# Antibody Fv mutants against a DUF5659 domain-containing protein

The target was a DUF5659 domain-containing protein from Eubacteriales.

Target sequence: MDTKTTVLCGANSYTRKYYFNPAFKLLPDSVKKELQIMCVTFTESAGGQITLEFDHLGNLKFKVAADDADYLFDEIESGMLISSFQRKKRELLEEIELFYKAVILKMEL

Starting Fv, numbered sequentially along each chain: VH: QVQLVQSGAEVKKPGASVKVSCKAFGYTKGPFLIHWVRQAPGQGLEWVGWIFARTGKTNYAQKFQGRVTMTRDTSISTAYMELSRLRSDDTAVYYCARSLALMESFDIWGQGTMVTVSS VL: DIQMTQSPSSVSASVGDRVTIACRASESLGYYLNWYQQRPGKAPQLLIYAITNLQSGVPSRFSGSGSGTDFTLTINSLQPEDFATYYCQQYEKSPLTFGGGTKLEIK

In silico complex, binder last:
């Protein structure tokens, strides 16, 4: 209960599917597109699964997973991509966090 | 709680410039836009533009392009709107208002600054 | 620019009445429409964001609806403090634009 997270979006290389949580439908279309590009870029390059989700404090986190049998999953590329996204998209990710806190959680900011 | 407080009323002659300030109190750190919206006496609301307080990036309505300059001073949490080459039809109450960068709904408004342009 | 047309421009009503205010956009807006209330001599206040969402502190007698180009603000059981001017505003495209306003007056 206290560790509950809220999924924003994710991509899965095994199913070749992208998921966007409709609770965030109010985000601008350009932002939704950027999120999709980010997730799909990750799975095309590193493989596995990527999920962007908010922790119980409202902080946006990247969560990566790969099947035990997936020896094609590139763990080094995964780490480099996540670091690159966090650096290059810092402002966007902070804007999304603020949106979540204000619009979804109804916090006074 | 967040509050926006604007500078006092101004009386200007045609051709002059005016600079209105908008100071944020209780401001939380984050990617907020400061918008400027004006209202001529007895008339509706007209959007002038915004400034992104963190970066200083601006976006102006084309009607004001070339006459409006929006700036900010992050050290004192203050945004400014300067309107040049004033005309009598620039007479209005000028409001500053805040929104999230990703949702342009104006949840906090300043009290307004009356700018009167007369000969 | 997206033009926002409000109707009626004014309406007279009594306390307890149900009032509807229409807003029409020249292009489809998606979710990107807000409503504001402005009491005389005061700054506008956000009532409803993204068509249907009540801002914190706004009474439940206010509601928003619509889609595409046609939107409605409804006030159920009008109260004395509701006599004001109401504006719709779009943020689908820059420049942000407001409707011309609807003045709600005591009958």
């Amino acid at each position: 209960m206290d560790t509950k997270t809220t999924v924003l979006c994710g991509a899965n290389s095994y199913t070749r599917k992208y998921y966007f949580n409709p609770a965030f439908k109010l985000l601008p279309d350009s932002v939704k597109k950027e999120l999709q590009i980010m997730c799909v870029t990750f799975t095309e390059s590193a493989g596995g699964q990527i999920t962007l989700e908010f922790d119980h404090l409202g902080n946006l986190k990247f969560k990566v997973a790969a099947d035990d049998a997936d020896y094609l999953f590139d763990e080094i590329e995964s780490g480099m991509l996540i670091s690159s996204f966090q650096r290059k998209k810092r402002e966007l990710l902070e804007e999304i966090e603020l949106f979540y806190k204000a619009v979804i959680l109804k916090m006074e900011l | 709680q967040v509050q926006l407080v604007q500078s006092g009323a101004e009386v200007k002659k045609p051709g002059a410039s005016v600079k209105v300030s908008c100071k944020a109190f209780g401001y939380t750190k984050g990617p907020f836009l400061i918008h400027w919206v004006r209202q001529a006496p007895g008339q509706g609301l007209e959007w002038v533009g915004w400034i992104f307080a963190r970066t200083g990036k601006t976006n102006y309505a084309q009607k004001f392009q070339g006459r409006v300059t929006m700036t900010r001073d992050t050290s004192i949490s203050t945004a400014y709107m300067e309107l040049s080459r004033l005309r009598s039809d620039d007479t209005a109450v000028y409001y500053c208002a805040r929104s999230l960068a990703l949702m342009e709904s104006f949840d906090i408004w300043g009290q307004g600054t009356m700018v009167t342009v007369s000969s | 620019d997206i033009q926002m047309t409000q109707s009626p421009s004014s309406v007279s009503a009594s306390v307890g009445d149900r009032v509807t205010i229409a807003c029409r956009a020249s292009e489809s807006l998606g979710y990107y429409l807000n409503w504001y209330q402005q009491r005389p001599g005061k700054a506008p206040q956000l009532l409803i964001y993204a068509i249907t969402n009540l801002q914190s502190g706004v009474p439940s007698r206010f509601s928003g609806s619509g889609s595409g180009t046609d939107f409605t603000l409804t006030i159920n059981s009008l109260q004395p403090e509701d006599f004001a001017t109401y504006y719709c505003q779009q943020y689908e495209k820059s420049p942000l634009t407001f409707g011309g306003g609807t003045k709600l007056e005591i009958k």

Nothing was measured in an assay; all structures and effects on binding were predicted by a model.

## The CDR-H3 and CDR-H1 contacts

Note on heavy-chain L102I: predicted binding went down sharply. In CDR-H3, the leucine had nestled among target P28, V31, E95 and I96, whereas the mutant could not be placed reliably on the target. Isoleucine is similarly hydrophobic but branches closer to the backbone, so shape probably mattered here. The parent sequence, meaning the best design so far, kept leucine.

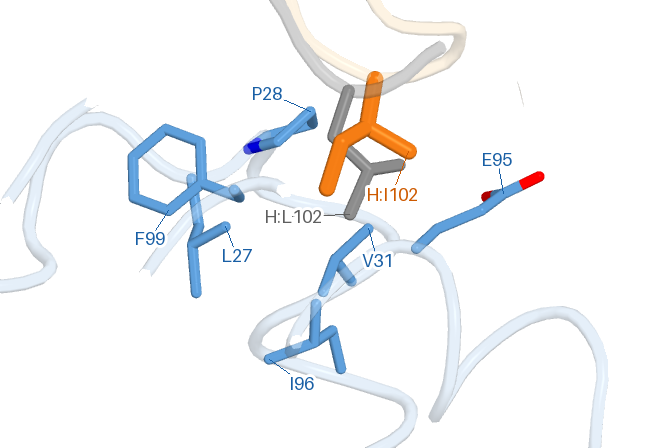
Heavy-chain L102I, with the old side chain in gray, the new one in orange, and target L27, P28, V31, E95, I96 and F99 in blue. Only one of the repeated predictions is pictured each time, with dashes for its possible hydrogen bonds; the description keeps to bonds found in a majority of the models.

When heavy-chain P31Y was introduced, the modelled complex was tighter. The CDR-H1 proline had touched target E95 and L98; tyrosine lay against L98 and L109, perhaps covering these leucines better with its broad ring. Heavy-chain R54 gained a salt bridge to target E95, and light-chain Y32 settled against target P28 and D29. Meanwhile, heavy-chain F32 and L100 left target L98, and heavy-chain R98 lost its hydrogen bond to the target L109 backbone. This mutant became the parent sequence.

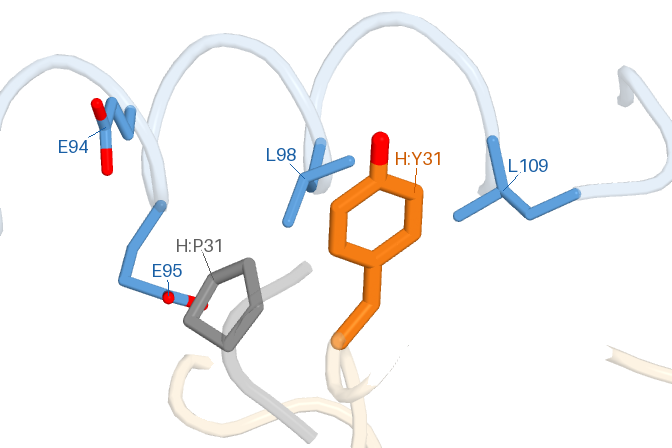
Heavy-chain P31Y with target E94, E95, L98 and L109.

In silico, heavy-chain G30T did not appreciably alter affinity. Neither residue made a lasting target contact from this CDR-H1 position, and a new salt bridge between heavy-chain K57 and target E91 brought no evident benefit. Glycine stayed.

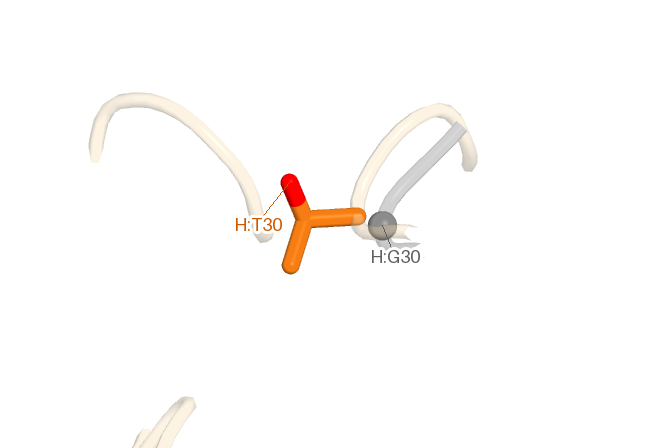
Heavy-chain G30T, with no target residue near enough to draw.

With heavy-chain F32L, the computed verdict for binding was impairment. In the parent sequence, this CDR-H1 ring rested on target L109, a contact that the smaller leucine did not maintain. Heavy-chain R54 also lost its salt bridges to target E94 and E95 and approached the like-charged target R90, while light-chain Y32 stopped packing against target D29. New contacts between heavy-chain Y31 and target E94 apparently did not compensate, and the mutation was dropped.

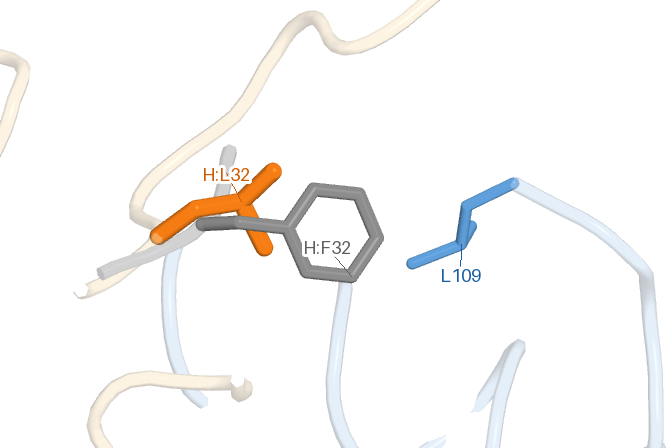
Heavy-chain F32L beside target L109.

Heavy-chain L102F, compared with the parent sequence, was predicted to reduce affinity greatly. Leucine's fit against target P28, V31, E95 and I96 gave way to an uncertain binding arrangement. A rigid aromatic ring may have been too bulky for this site, which again suggested that hydrophobicity alone was insufficient. Leucine was retained.

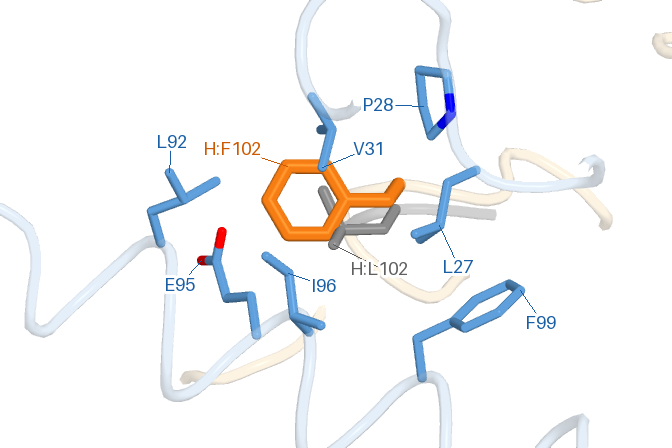
Heavy-chain L102F among target L27, P28, V31, L92, E95, I96 and F99.

Note on heavy-chain L102N with light-chain A50M: predicted binding fell steeply. The leucine had occupied the same largely nonpolar site, and the CDR-L2 alanine had touched target L26; no dependable complex emerged for the mutant. Burying a polar asparagine could be costly, and methionine could crowd its neighbours, but these effects could not be separated. Neither mutation was kept.

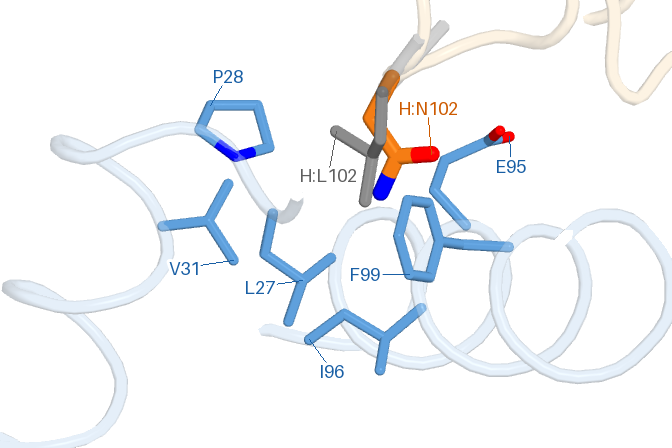
Heavy-chain L102N, laid onto the earlier design's pose, with target L27, P28, V31, E95, I96 and F99.

## CDR-H2, CDR-L1 and the other contact loops

When heavy-chain F52K and light-chain Y32M were introduced together, the predicted complex was tighter. In CDR-H2, phenylalanine had leaned on target E95, whereas lysine formed salt bridges with target E91 and E95, a natural match for an acidic helix surface. In CDR-L1, methionine kept only the contact with target P28, giving up tyrosine's packing and hydrogen bonds at target L27 and D29.

Around them, heavy-chain Y31 moved from target L98 to E94, heavy-chain F32 regained target L98, and heavy-chain R54 lost its bridge to target E95. Light-chain E92 also no longer sat near the like-charged target D29. The lysine's charge pairing was a plausible reason for the gain, but neither mutation was tried alone. Both entered the parent sequence.

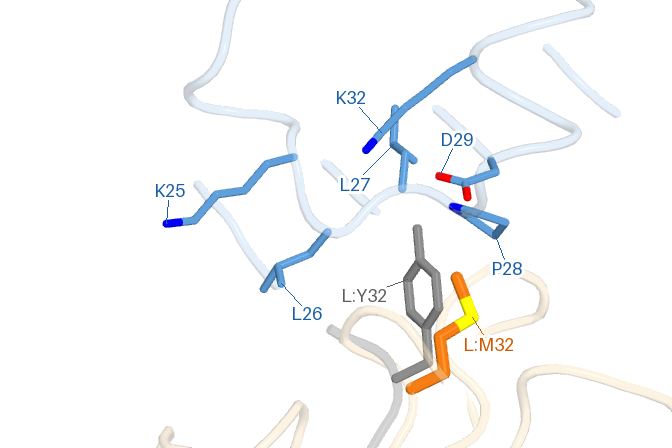
Light-chain Y32M with target K25, L26, L27, P28, D29 and K32.

In silico, heavy-chain K29F raised affinity for the target. Neither side chain held a steady contact with it, so the effect was probably indirect. Neighbouring heavy-chain T28 gained hydrogen bonds to the backbone of target L109, and heavy-chain Y31 returned from target E94 to L98, which heavy-chain F32 released. A hydrophobic residue here commonly tucks into the antibody itself, and phenylalanine may have braced CDR-H1 in that way. The mutation was carried forward.

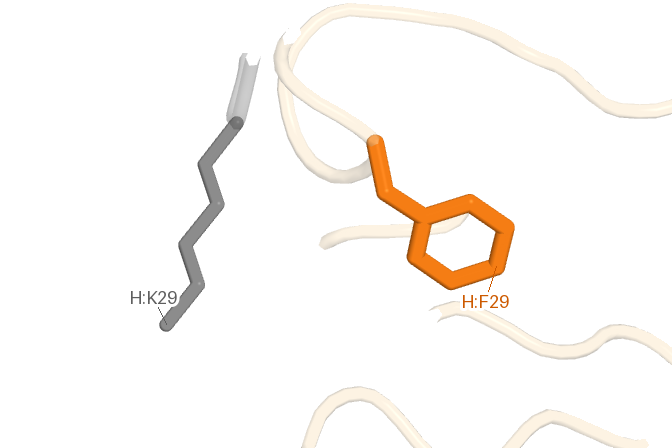
Heavy-chain K29F, with the old binder laid onto the new pose and no target residue near enough to draw.

For heavy-chain M103Y, the predicted verdict was impaired binding. Both side chains reached from CDR-H3 to target L26, F99 and V103. With tyrosine, however, heavy-chain L100 lost target A102 and heavy-chain L102 lost target F99. The stiff ring may have displaced neighbours that flexible methionine accommodated. Methionine stayed.

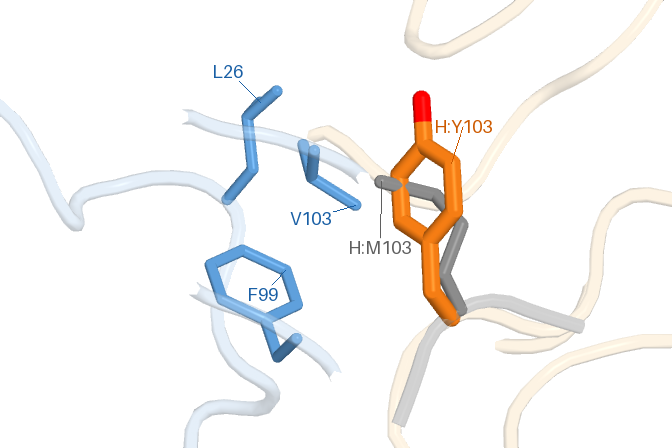
Heavy-chain M103Y against target L26, F99 and V103.

## The CDR-H2 edge and the light-chain flank

Heavy-chain R54Q, compared with the parent sequence, was predicted to preserve affinity. The CDR-H2 arginine had paired with target E94 while lying near the positive target R90; glutamine engaged neither. Losing an attraction and a repulsion together may have roughly balanced out. The parent sequence was unchanged.

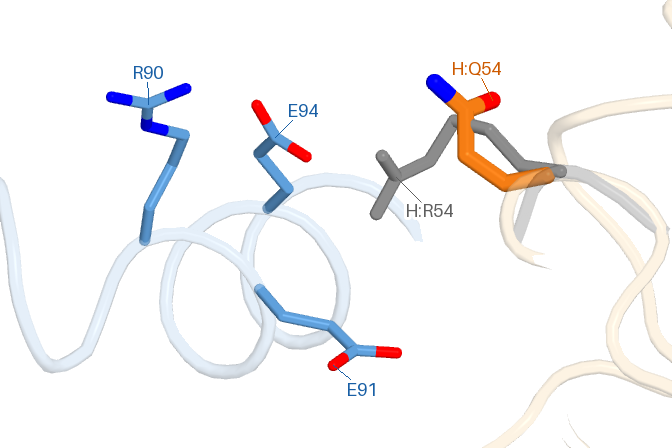
Heavy-chain R54Q near target R90, E91 and E94.

Note on heavy-chain T55K: computed binding stayed put. Threonine had only grazed target E91, and lysine found no stable partner, while heavy-chain K57 lost its bridge to that glutamate. Simply adding positive charge near the acidic surface seemed insufficient, and the mutation was not kept.

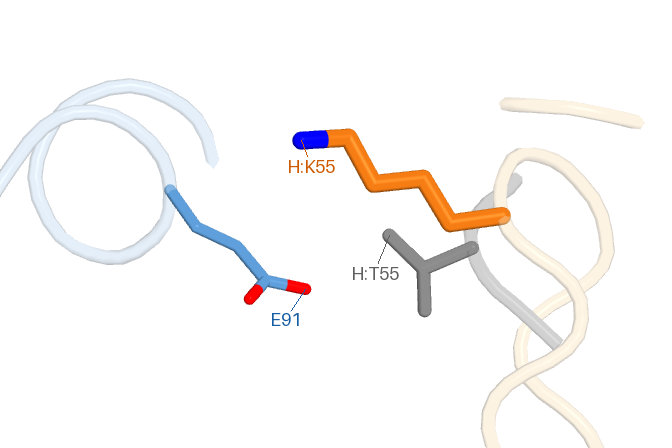
Heavy-chain T55K near target E91.

When light-chain A50G was introduced, the modelled complex was about as tight as before. Removing the methyl group left only a faint contact with target L26, which light-chain Y49 now covered, possibly in compensation. Heavy-chain K57, L102 and M103 lost contacts with target E91, F99 and L26, respectively, without evident cost. Alanine remained.

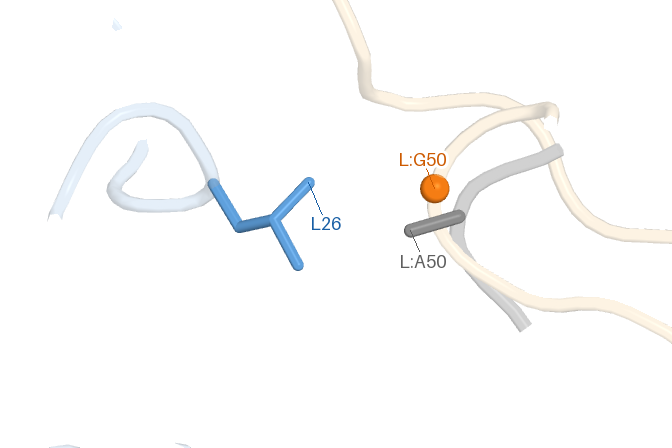
Light-chain A50G beside target L26.

In silico, heavy-chain K57R with light-chain M32Y left affinity essentially unaltered. Arginine did not maintain the lysine's salt bridge from CDR-H2 to target E91. Where methionine had merely brushed target L26, L27 and P28, the restored tyrosine lay along target L27, P28 and D29, hydrogen bonding to L27 and D29. The mutations may have offset each other, or each may have mattered little, since exposed polar contacts compete with water. Neither was adopted.

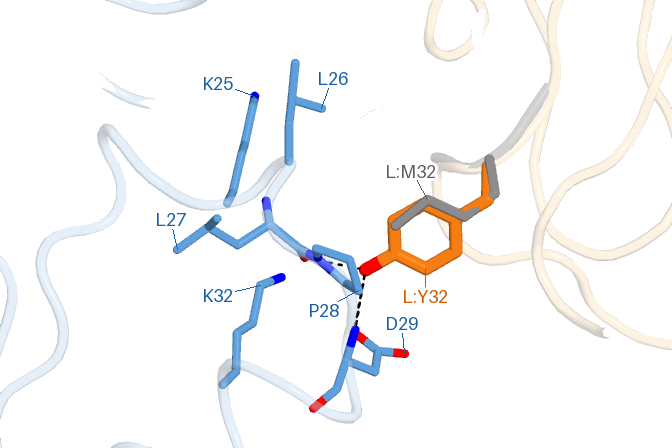
Light-chain M32Y with target K25, L26, L27, P28, D29 and K32.

## Along the target helix from E94 to V103

With heavy-chain L100P, the predicted verdict for binding was severe impairment. The CDR-H3 leucine had rested on target L98 and A102; proline met target V103 instead, and the antibody shifted. Heavy-chain T28 and Y31 lost their hold on target L109, while heavy-chain Y31 and F32 picked up target K101 and A102, respectively. Proline restricts the backbone, so it may have distorted the loop as well as removing leucine's packing. It was discarded.

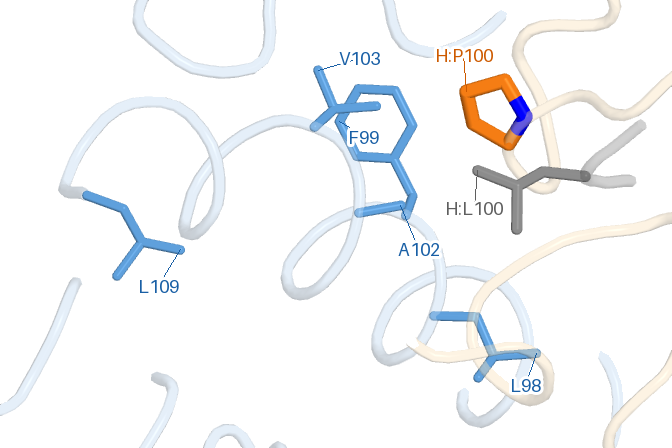
Heavy-chain L100P with target L98, F99, A102, V103 and L109.

Heavy-chain R54K was predicted to preserve the affinity of the parent sequence. Lysine kept the salt bridge to target E94 without arginine's closeness to target R90. That this brought no clear gain suggested the repulsion had been minor. Arginine stayed.

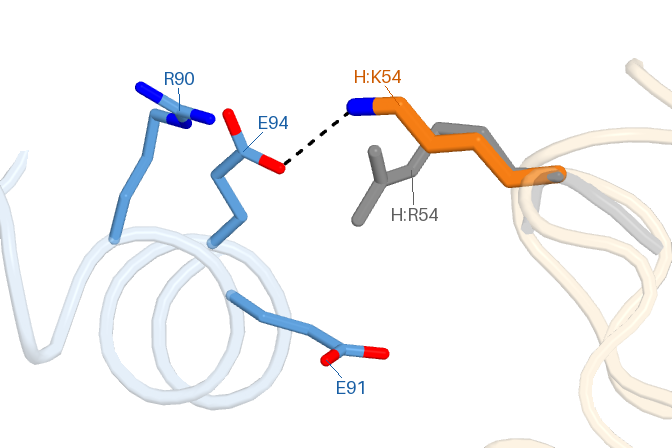
Heavy-chain R54K near target R90, E91 and E94.

Note on heavy-chain R54N: expected binding held level. Asparagine lost both the bridge to target E94 and the proximity to target R90. Taken with glutamine and lysine, it suggested that this position contributed little overall, charged or not. The mutation was not carried forward.

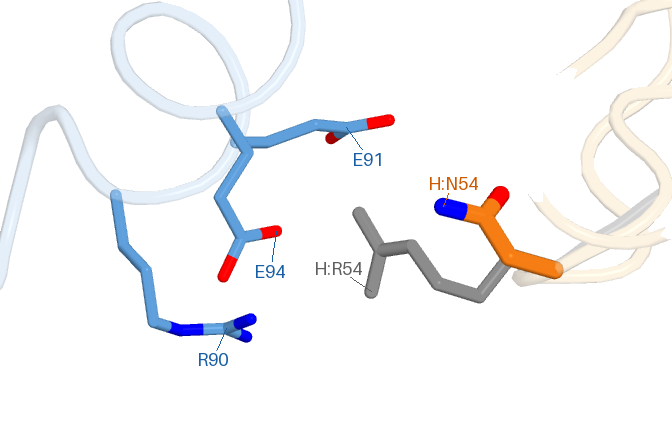
Heavy-chain R54N near target R90, E91 and E94.

When heavy-chain A101Y and L102K were introduced together, the predicted complex was far weaker. Tyrosine touched target E95 as alanine had, but lysine exchanged leucine's packing against target L27, P28, V31, E95, I96 and F99 for a hydrogen bond to target S30. Heavy-chain K57, L100 and M103 also lost target E91, A102 and V103, respectively. A charge was probably ill suited to the nonpolar site, although tyrosine's bulk could have contributed. Both mutations were dropped.

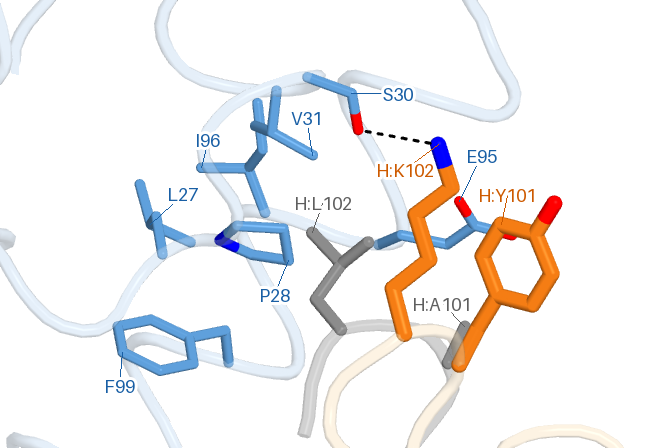
Heavy-chain L102K and A101Y with target L27, P28, S30, V31, E95, I96 and F99.

## The whole interface

The best design combined heavy-chain K29F, P31Y and F52K with light-chain Y32M. It was predicted to bind far better than the starting Fv, with a confidently modelled interface.

Final sequence: VH: QVQLVQSGAEVKKPGASVKVSCKAFGYTFGYFLIHWVRQAPGQGLEWVGWIKARTGKTNYAQKFQGRVTMTRDTSISTAYMELSRLRSDDTAVYYCARSLALMESFDIWGQGTMVTVSS VL: DIQMTQSPSSVSASVGDRVTIACRASESLGYMLNWYQQRPGKAPQLLIYAITNLQSGVPSRFSGSGSGTDFTLTINSLQPEDFATYYCQQYEKSPLTFGGGTKLEIK

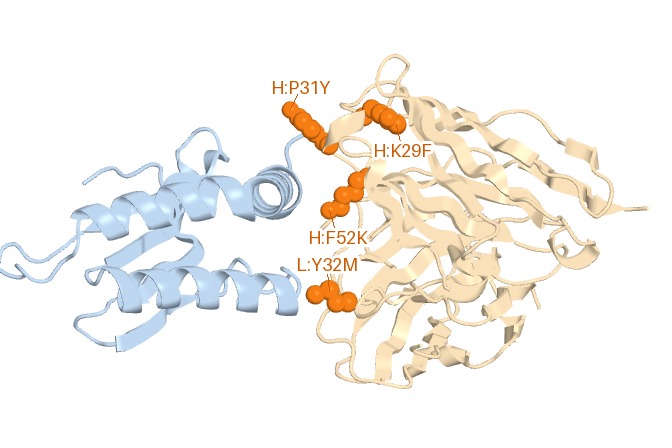
The final complex, with the target in pale blue, the binder in pale orange and side chains that differ from the start as orange spheres.

The predictions favored a hydrophobic CDR-H3 at the centre: heavy-chain L102 in the site lined by target L27, P28, V31, E95, I96 and F99, heavy-chain L100 on target L98 and A102, and flexible heavy-chain M103 on target L26, F99 and V103. In CDR-H1, they favored aromatic heavy-chain Y31 and F32 around target L98 and L109, with heavy-chain F29 probably supporting the loop and heavy-chain T28 bonding to the target backbone. Positive heavy-chain K52, facing target E91 and E95, was favored in combination with light-chain M32.

Heavy-chain positions 30, 54 and 55 and light-chain A50G offered some latitude. The changes to avoid, according to the predictions, lay in the heavy chain's packed positions: proline at 100, tyrosine at 103, leucine in place of the ring at 32, and above all replacement of L102, where even isoleucine was predicted to bind far worse.